The target is a DUF2283 domain-containing protein from uncultured Methanobrevibacter sp.

Target sequence: MNQNKHFNLEFSYDTDVDSIFINIVDEYVYKESIELEEGIILDFDTNGIPVALEILDISSLFGIDKISFENIQDIQMKIKINSCINLELIMVLLVKDRKVKQELDKFIKNDINLPEMVCCSSI

Starting binder: NEMTLEVIREFAKKSFAYFYYAVLEYAKENGGAEGAKKVLSLLEEELKEVDDLKEKNNVLKLIFRAEKLIKKLQ

Backbone model:
């Protein structure tokens, strides 16, 4: 069963820990998480919908200064679930009045048998 | 700085990132898996008292992480 879903996102960046938490604005009932790789955690609700993404040490991951994450202009998150769980994340930061795009692409096998879905979400 | 169960509980209220590092540090100092089981027990008690959906989701996520850590440390 293949579904296309769209959600609005909100986020919080913690400068002290250098982590970002990105979640859908809608209410959800948490069920489980997967770790796409160390420090990149994707949360799912009871229906298998990807509801939140947490990235630890994000400034180190992208190789840019932490101050850059204090001015996030856009976040687009696409999650495709089939035999793999694929994350495509685009972040647009404002650095000295210039928009700078950062991209993250990760995938892992769908070993938890989530239903097939394409979820495109943005702030 | 000694990591205590009370401190871990306060970190869990602030962010998931703080909680992860706090539980890992606590487990190192308190018997590995046995330390993490103590954290899990506190979270299970907290879940009984939480009535807000957002807070319940946070506690459930912390429980899930603690259970995975315990299994890894065993």
């Amino acid at each position: 069963m293949n579904q296309n879903k769209h959600f609005n996102l909100e986020f919080s960046y913690d400068t002290d820990v250098d982590s970002i938490f990105i979640n859908i604005v809608d209410e959800y009932v948490y069920k489980e998480s997967i770790e796409l790789e160390e420090g990149i955690i994707l949360d799912f609700d009871t229906n298998g919908i990807p509801v939140a993404l947490e990235i630890l040490d994000i400034s180190s991951l992208f190789g840019i200064d932490k101050i850059s994450f204090e001015n996030i202009q856009d976040i687009q998150m696409k999650i495709k679930i089939n035999s793999c769980i694929n994350l495509e994340l685009i972040m647009v930061l404002l650095v000295k009045d210039r928009k700078v795009k950062q991209e993250l692409d990760k995938f892992i096998k769908n070993d938890i048998n989530l239903p097939e879905m394409v979820c495109c979400s943005s702030i | 700085n000694e990591m205590t169960l009370e401190v871990i509980r306060e970190f869990a209220k602030k962010s998931f990132a703080y909680f992860y590092y706090a539980v890992l540090e606590y487990a190192k100092e308190n018997g590995g898996a046995e330390g993490a089981k103590k954290v899990l027990s506190l979270l299970e008690e907290e879940l009984k008292e939480v009535d807000d959906l957002k807070e319940k989701n946070n506690v459930l996520k912390l429980i899930f992480r603690a259970e995975k850590l315990i299994k890894k440390l065993q």

All structures and binding outcomes here are computed, and none has been tested by experiment.

## Variant 1

What does F16H+A17H do in the binder's second helix?

Prediction: Affinity is essentially unchanged, and the starting design remains the baseline. H16 hydrogen-bonds to target E54, replacing phenylalanine's packing against F21 and E54. Position 17 switches from target V17 to L56. These exchanges may roughly cancel.

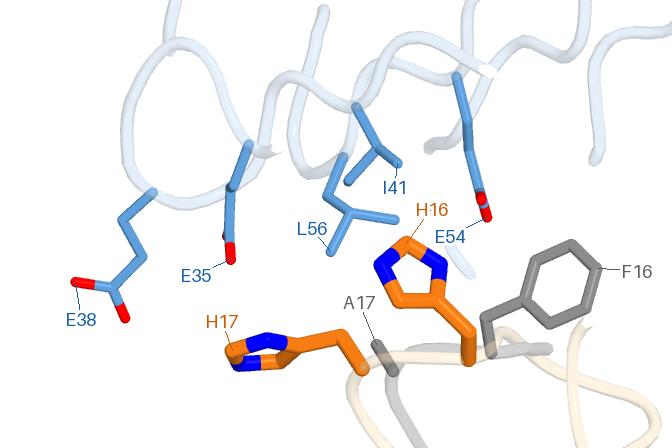
F16H+A17H near target E54 and L56, with old side chains gray, new ones orange and target residues blue. Only one of the repeated predictions is pictured each time, with dashes for its possible hydrogen bonds; some don't hold up in repeat predictions, and the text doesn't count them.

## Variant 2

How does F16K compare?

Prediction: No real shift in affinity is expected, so the baseline stays. Lysine still rests against target F21 but forms no salt bridge with E54, and binder A17 loses contact with target V17. An aromatic ring seems dispensable here.

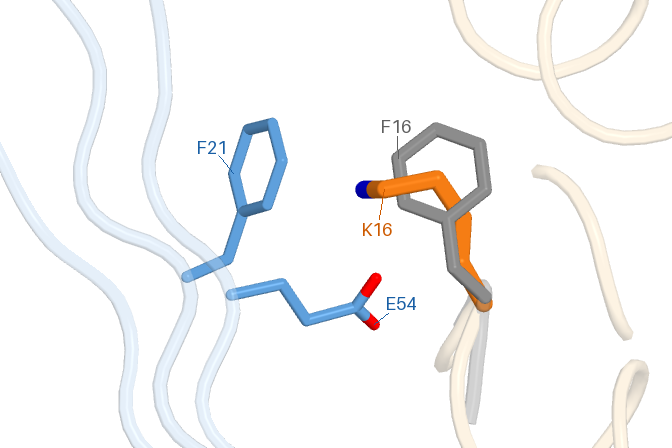
F16K beside target F21 and E54.

## Variant 3

What follows from M3F+V23A+E49K?

Prediction: A large gain is computed, making this the baseline. None of these positions steadily touches the target, before or after. Elsewhere, binder S15 gains a hydrogen bond and packing with target D14, while A17 and K61 stop packing against target V17 and D43, respectively. The effect is probably indirect and cannot be assigned to one change.

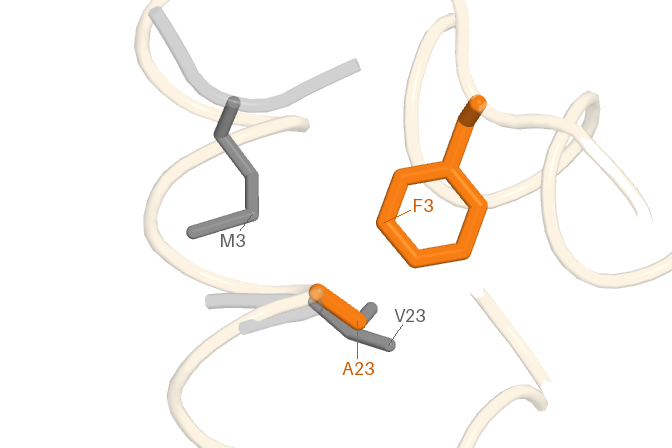
M3F+V23A, with no target residue close enough to draw.

## Variant 4

What happens with S15D+F64L?

Prediction: Affinity is expected to fall sharply, and the pair is dropped. No reliable binding arrangement emerges. Aspartate in the binder's loop could repel target D14, serine's former partner. In the fourth helix, leucine may cover target strand residues S33 and I41 less well than phenylalanine does. Either could be responsible.

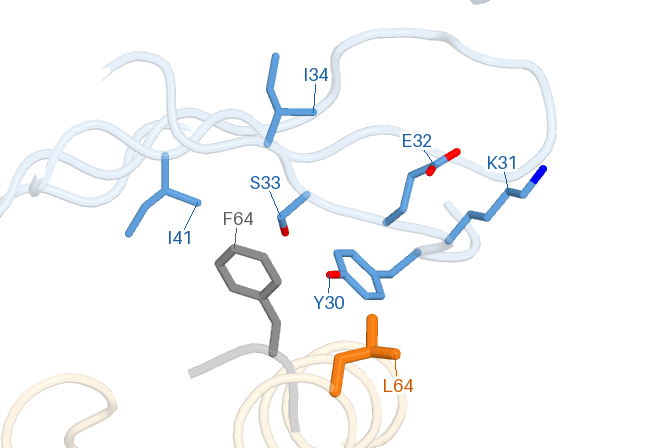
F64L near target S33, I34 and I41.

## Variant 5

How does the binder respond to A17K+Y18L+N57K?

Prediction: The combination is computed to be strongly unfavorable and is not kept. Its placement on the target is uncertain. In the baseline, A17's backbone hydrogen-bonds to target E54, Y18 lies against V17, and N57 hydrogen-bonds to the backbone of target Y28 and Y30. Lysine may be a poor substitute for that compact amide, but the three effects cannot be separated.

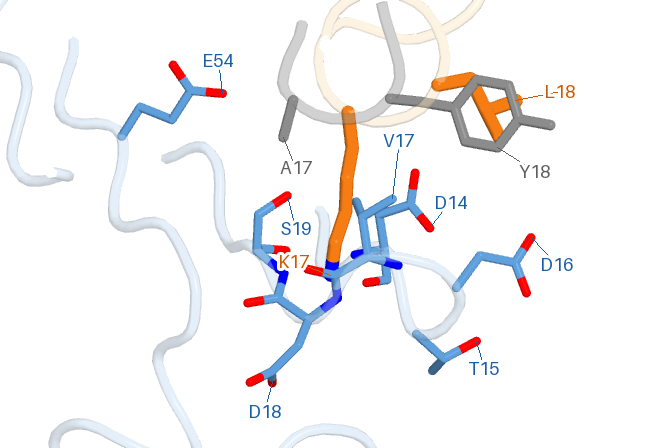
A17K+Y18L laid onto the baseline's pose, near target D16, V17 and E54.

## Variant 6

What does adding a hydroxyl through F64Y do?

Prediction: It brings a large predicted loss, so F64 stays. The ring leaves target I41 and sits against Y30, E32 and S33 as the binder shifts. Binder K61 and R65 gain salt bridges, but the hydrogen bonds from S15 to target D14 and from A17 to E54 disappear. The hydroxyl may not fit the site that phenylalanine occupies.

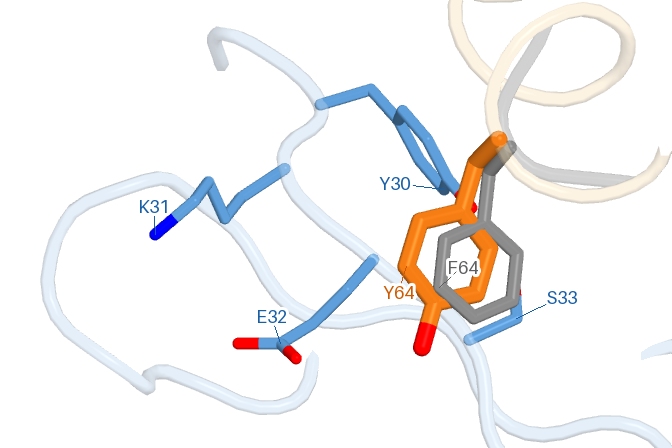
F64Y near target Y30, E32 and S33, with the old binder laid onto the new pose.

## Variant 7

What is the effect of E55D+K61L in the fourth helix?

Prediction: The pair is expected to enhance affinity and becomes the baseline. Position 55 has no steady target contact either way. L61 packs against target F21, giving up lysine's contacts with Y28 and Y30 and its salt bridge to D43, which binder R65 takes over. Leucine plausibly suits this aromatic patch, though its contribution is not isolated.

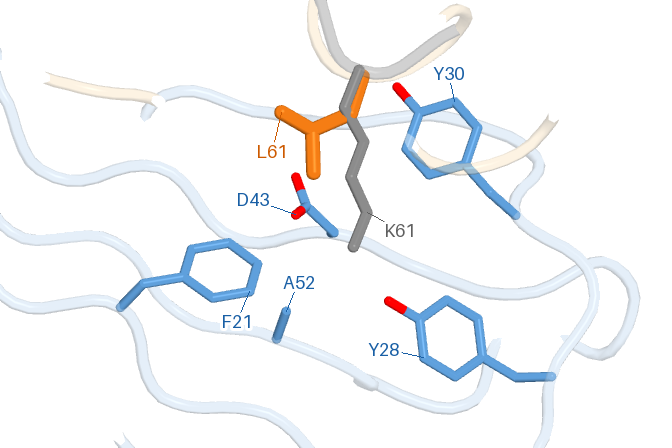
K61L among target F21, Y28, Y30 and D43.

## Variant 8

Does R65F alter binding?

Prediction: Computed affinity holds about level, and R65 is retained. Phenylalanine gives up salt bridges to target D43 and E54 but packs against I41 and E54. Binder L61 also reaches target D43, while F64 loses I34. Nonpolar contact may compensate for the missing charge.

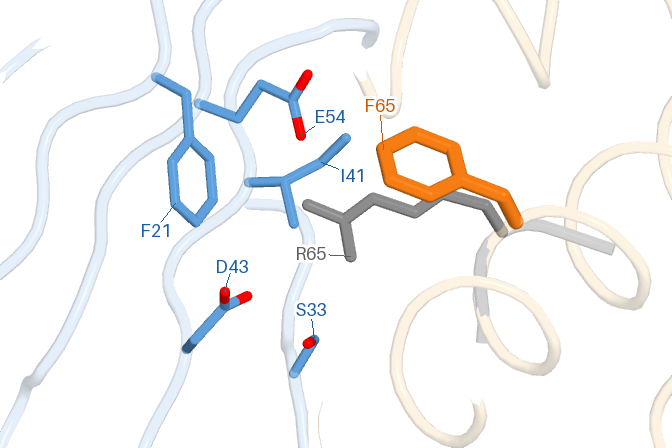
R65F near target I41, D43 and E54.

## Variant 9

Where does S15G+F64M+K68R lead?

Prediction: A steep loss is predicted, leaving the baseline in place. Glycine loses serine's hold on target D14, and neighboring binder K14 loses its D14 salt bridge. M64 keeps target S33 and I41 but not I34. R68 preserves the salt bridges to target E35 and E38 but leaves I41. A loosened loop at position 15 is one possible cause among several.

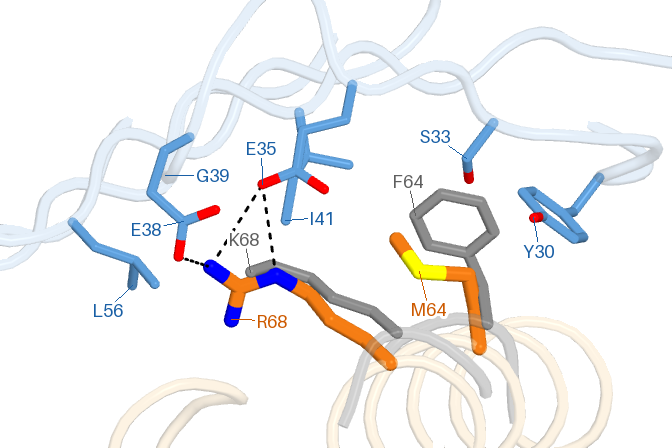
F64M+K68R near target S33, E35, E38 and I41.

## Variant 10

What comes of L69V in the fourth helix?

Prediction: The change is computed to be favorable and is carried forward. Neither side chain steadily contacts the target. Binder Y18 gains packing against target D16, and L61 against D43, while R65 loses its D43 salt bridge. The smaller residue may adjust how the helices sit, but the contacts offer no clear explanation.

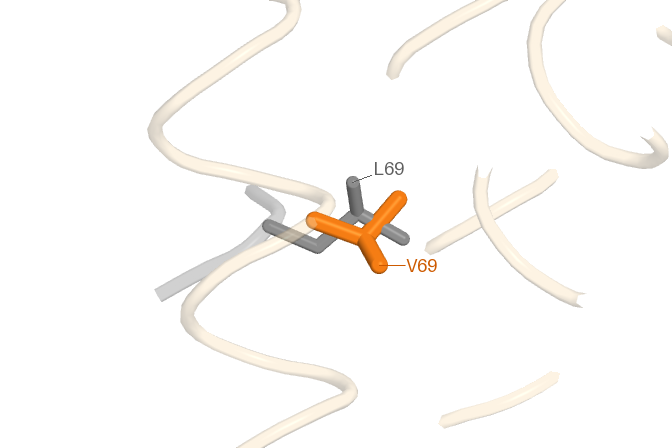
L69V, with no target residue close enough to draw.

## Variant 11

How does S15F+L60K fare?

Prediction: It is expected to reduce affinity greatly and is set aside. K60 still lies against target Y30, as leucine does, but F15 has no steady partner. Serine's hydrogen bond to target D14 is gone, along with binder K14's salt bridge to it. This echoes the S15G variant and suggests that serine helps position the loop, although K60's new charge may also matter.

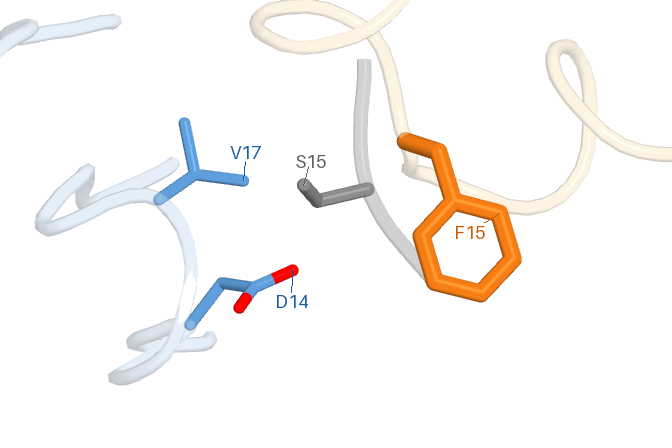
S15F beside target D14 and V17.

## Variant 12

What about Y20I+F64Q?

Prediction: The computed loss is large, and neither change is adopted. The binder finds no dependable pose. The pair removes two aromatic rings, Y20 against target L56 and F64 against S33 and I41. Polar glutamine may suit I41 poorly, though the smaller isoleucine at 20 could also contribute.

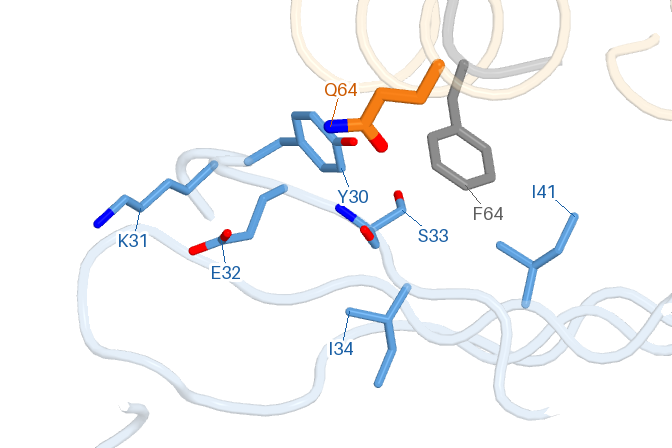
F64Q laid onto the baseline's pose, near target S33, I34 and I41.

## Variant 13

What does Y18L do on its own?

Prediction: The effect on affinity is computed to be neutral, and tyrosine stays. Y18 packs against target loop residues D16 and V17, whereas leucine only grazes D14 and V17. Binder K14 also stops packing against D16. These contacts appear dispensable, hinting that variant 5's predicted loss owes more to its lysines.

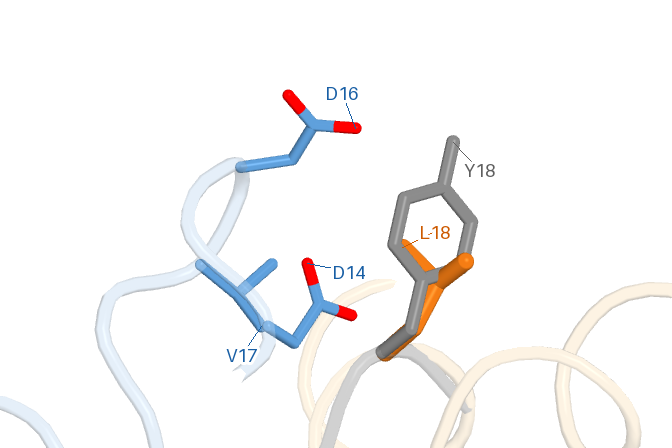
Y18L near target D14, D16 and V17.

## Variant 14

And Y18R at the same position?

Prediction: Arginine is expected to reduce affinity, so the baseline stands. It forms salt bridges with target D14 and D16 and still touches V17. However, binder K14 loses its salt bridge to D14 and its packing against both aspartates. The two positive side chains may compete for one acidic patch.

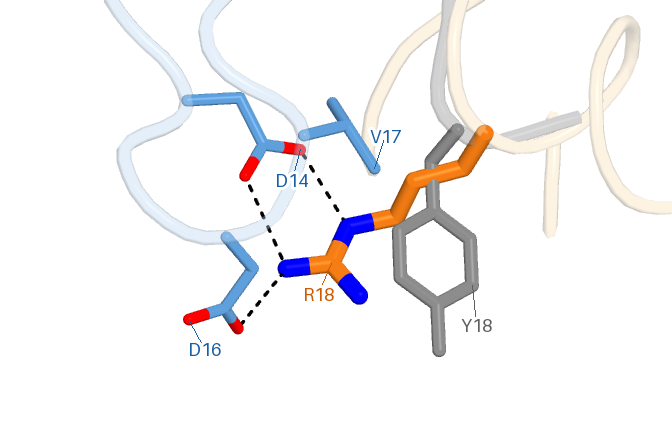
R18 replacing Y18 near target D14, D16 and V17.

## Variant 15

What does K14F do in the first helix?

Prediction: The result is a predicted loss, and lysine is kept. K14 packs against target D14 and D16 and forms salt bridges with both, while phenylalanine merely brushes D14. An uncharged ring cannot replace that pairing, which likely explains the decline.

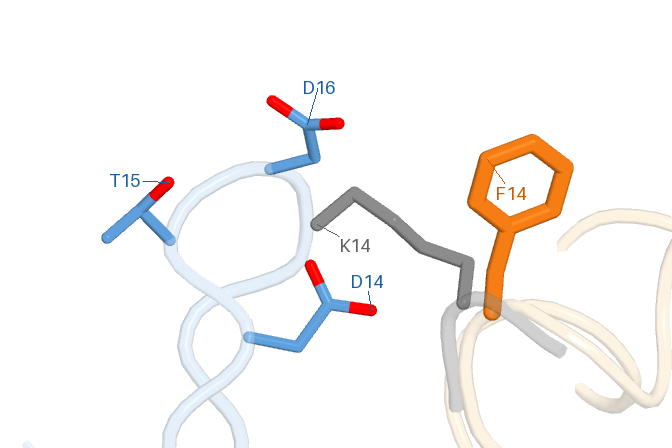
K14F beside target D14, T15 and D16.

## Variant 16

What happens with K72N near the binder's C-terminus?

Prediction: Affinity is expected to stay much the same, and the baseline is unchanged. The salt bridge to target loop residue E38 gives way to a faint contact. It may add little because binder K68 also pairs with E38 in the baseline.

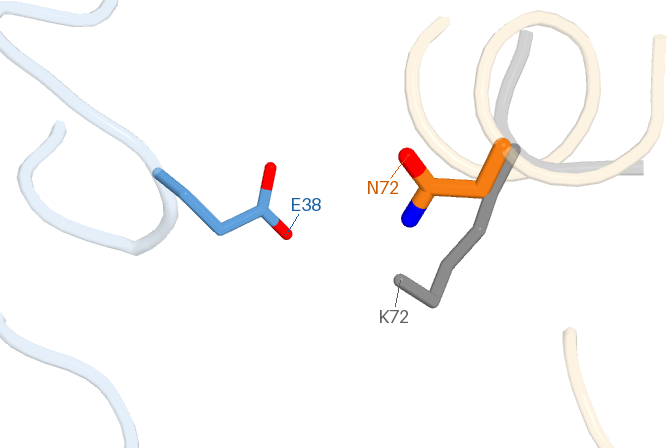
K72N beside target E38.

## What the target wants

The best design is variant 10, which carries M3F+V23A+E49K+E55D+K61L+L69V. It has a confidently modelled interface and far better predicted binding than the start.

Final binder: NEFTLEVIREFAKKSFAYFYYAALEYAKENGGAEGAKKVLSLLEEELKKVDDLKDKNNVLLLIFRAEKVIKKLQ

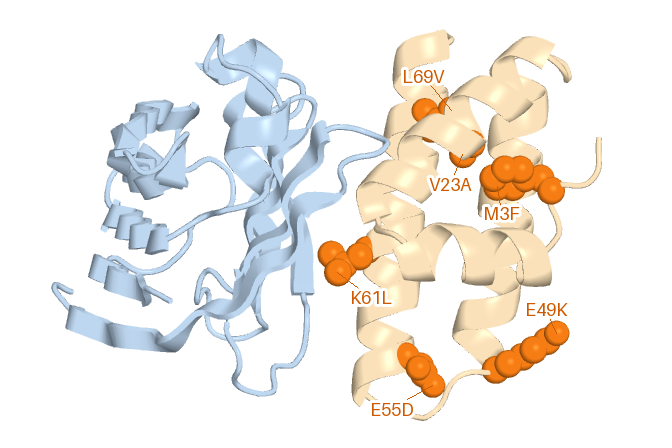
The final complex, with the target pale blue, the binder pale orange and side chains that differ from the start as orange spheres.

At target D14 and D16, the predictions favor lysine at binder position 14 and a small hydrogen-bonding serine at 15. They disfavor phenylalanine at 14 and a neighboring arginine at 18. Every variant replacing S15 fares much worse, though each includes other changes.

Against target S33 and I41, they favor phenylalanine at 64. Even tyrosine is strongly unfavorable, and leucine, methionine and glutamine appear only in much poorer combinations. Nonpolar leucine at 61 belongs to a favorable pair and ends up against target Y30 and D43. Binder N57's hydrogen bonds to the target backbone, the packing of Y20 and L60, and K68's salt bridges also look worth preserving, though none is tested alone.

Positions 16, 65 and 72 tolerate the substitutions tried, and 18 accepts leucine. Overall, the predictions favor preserving the main contacts while exploring positions away from the interface, and they caution against adding salt bridges at the expense of existing interactions.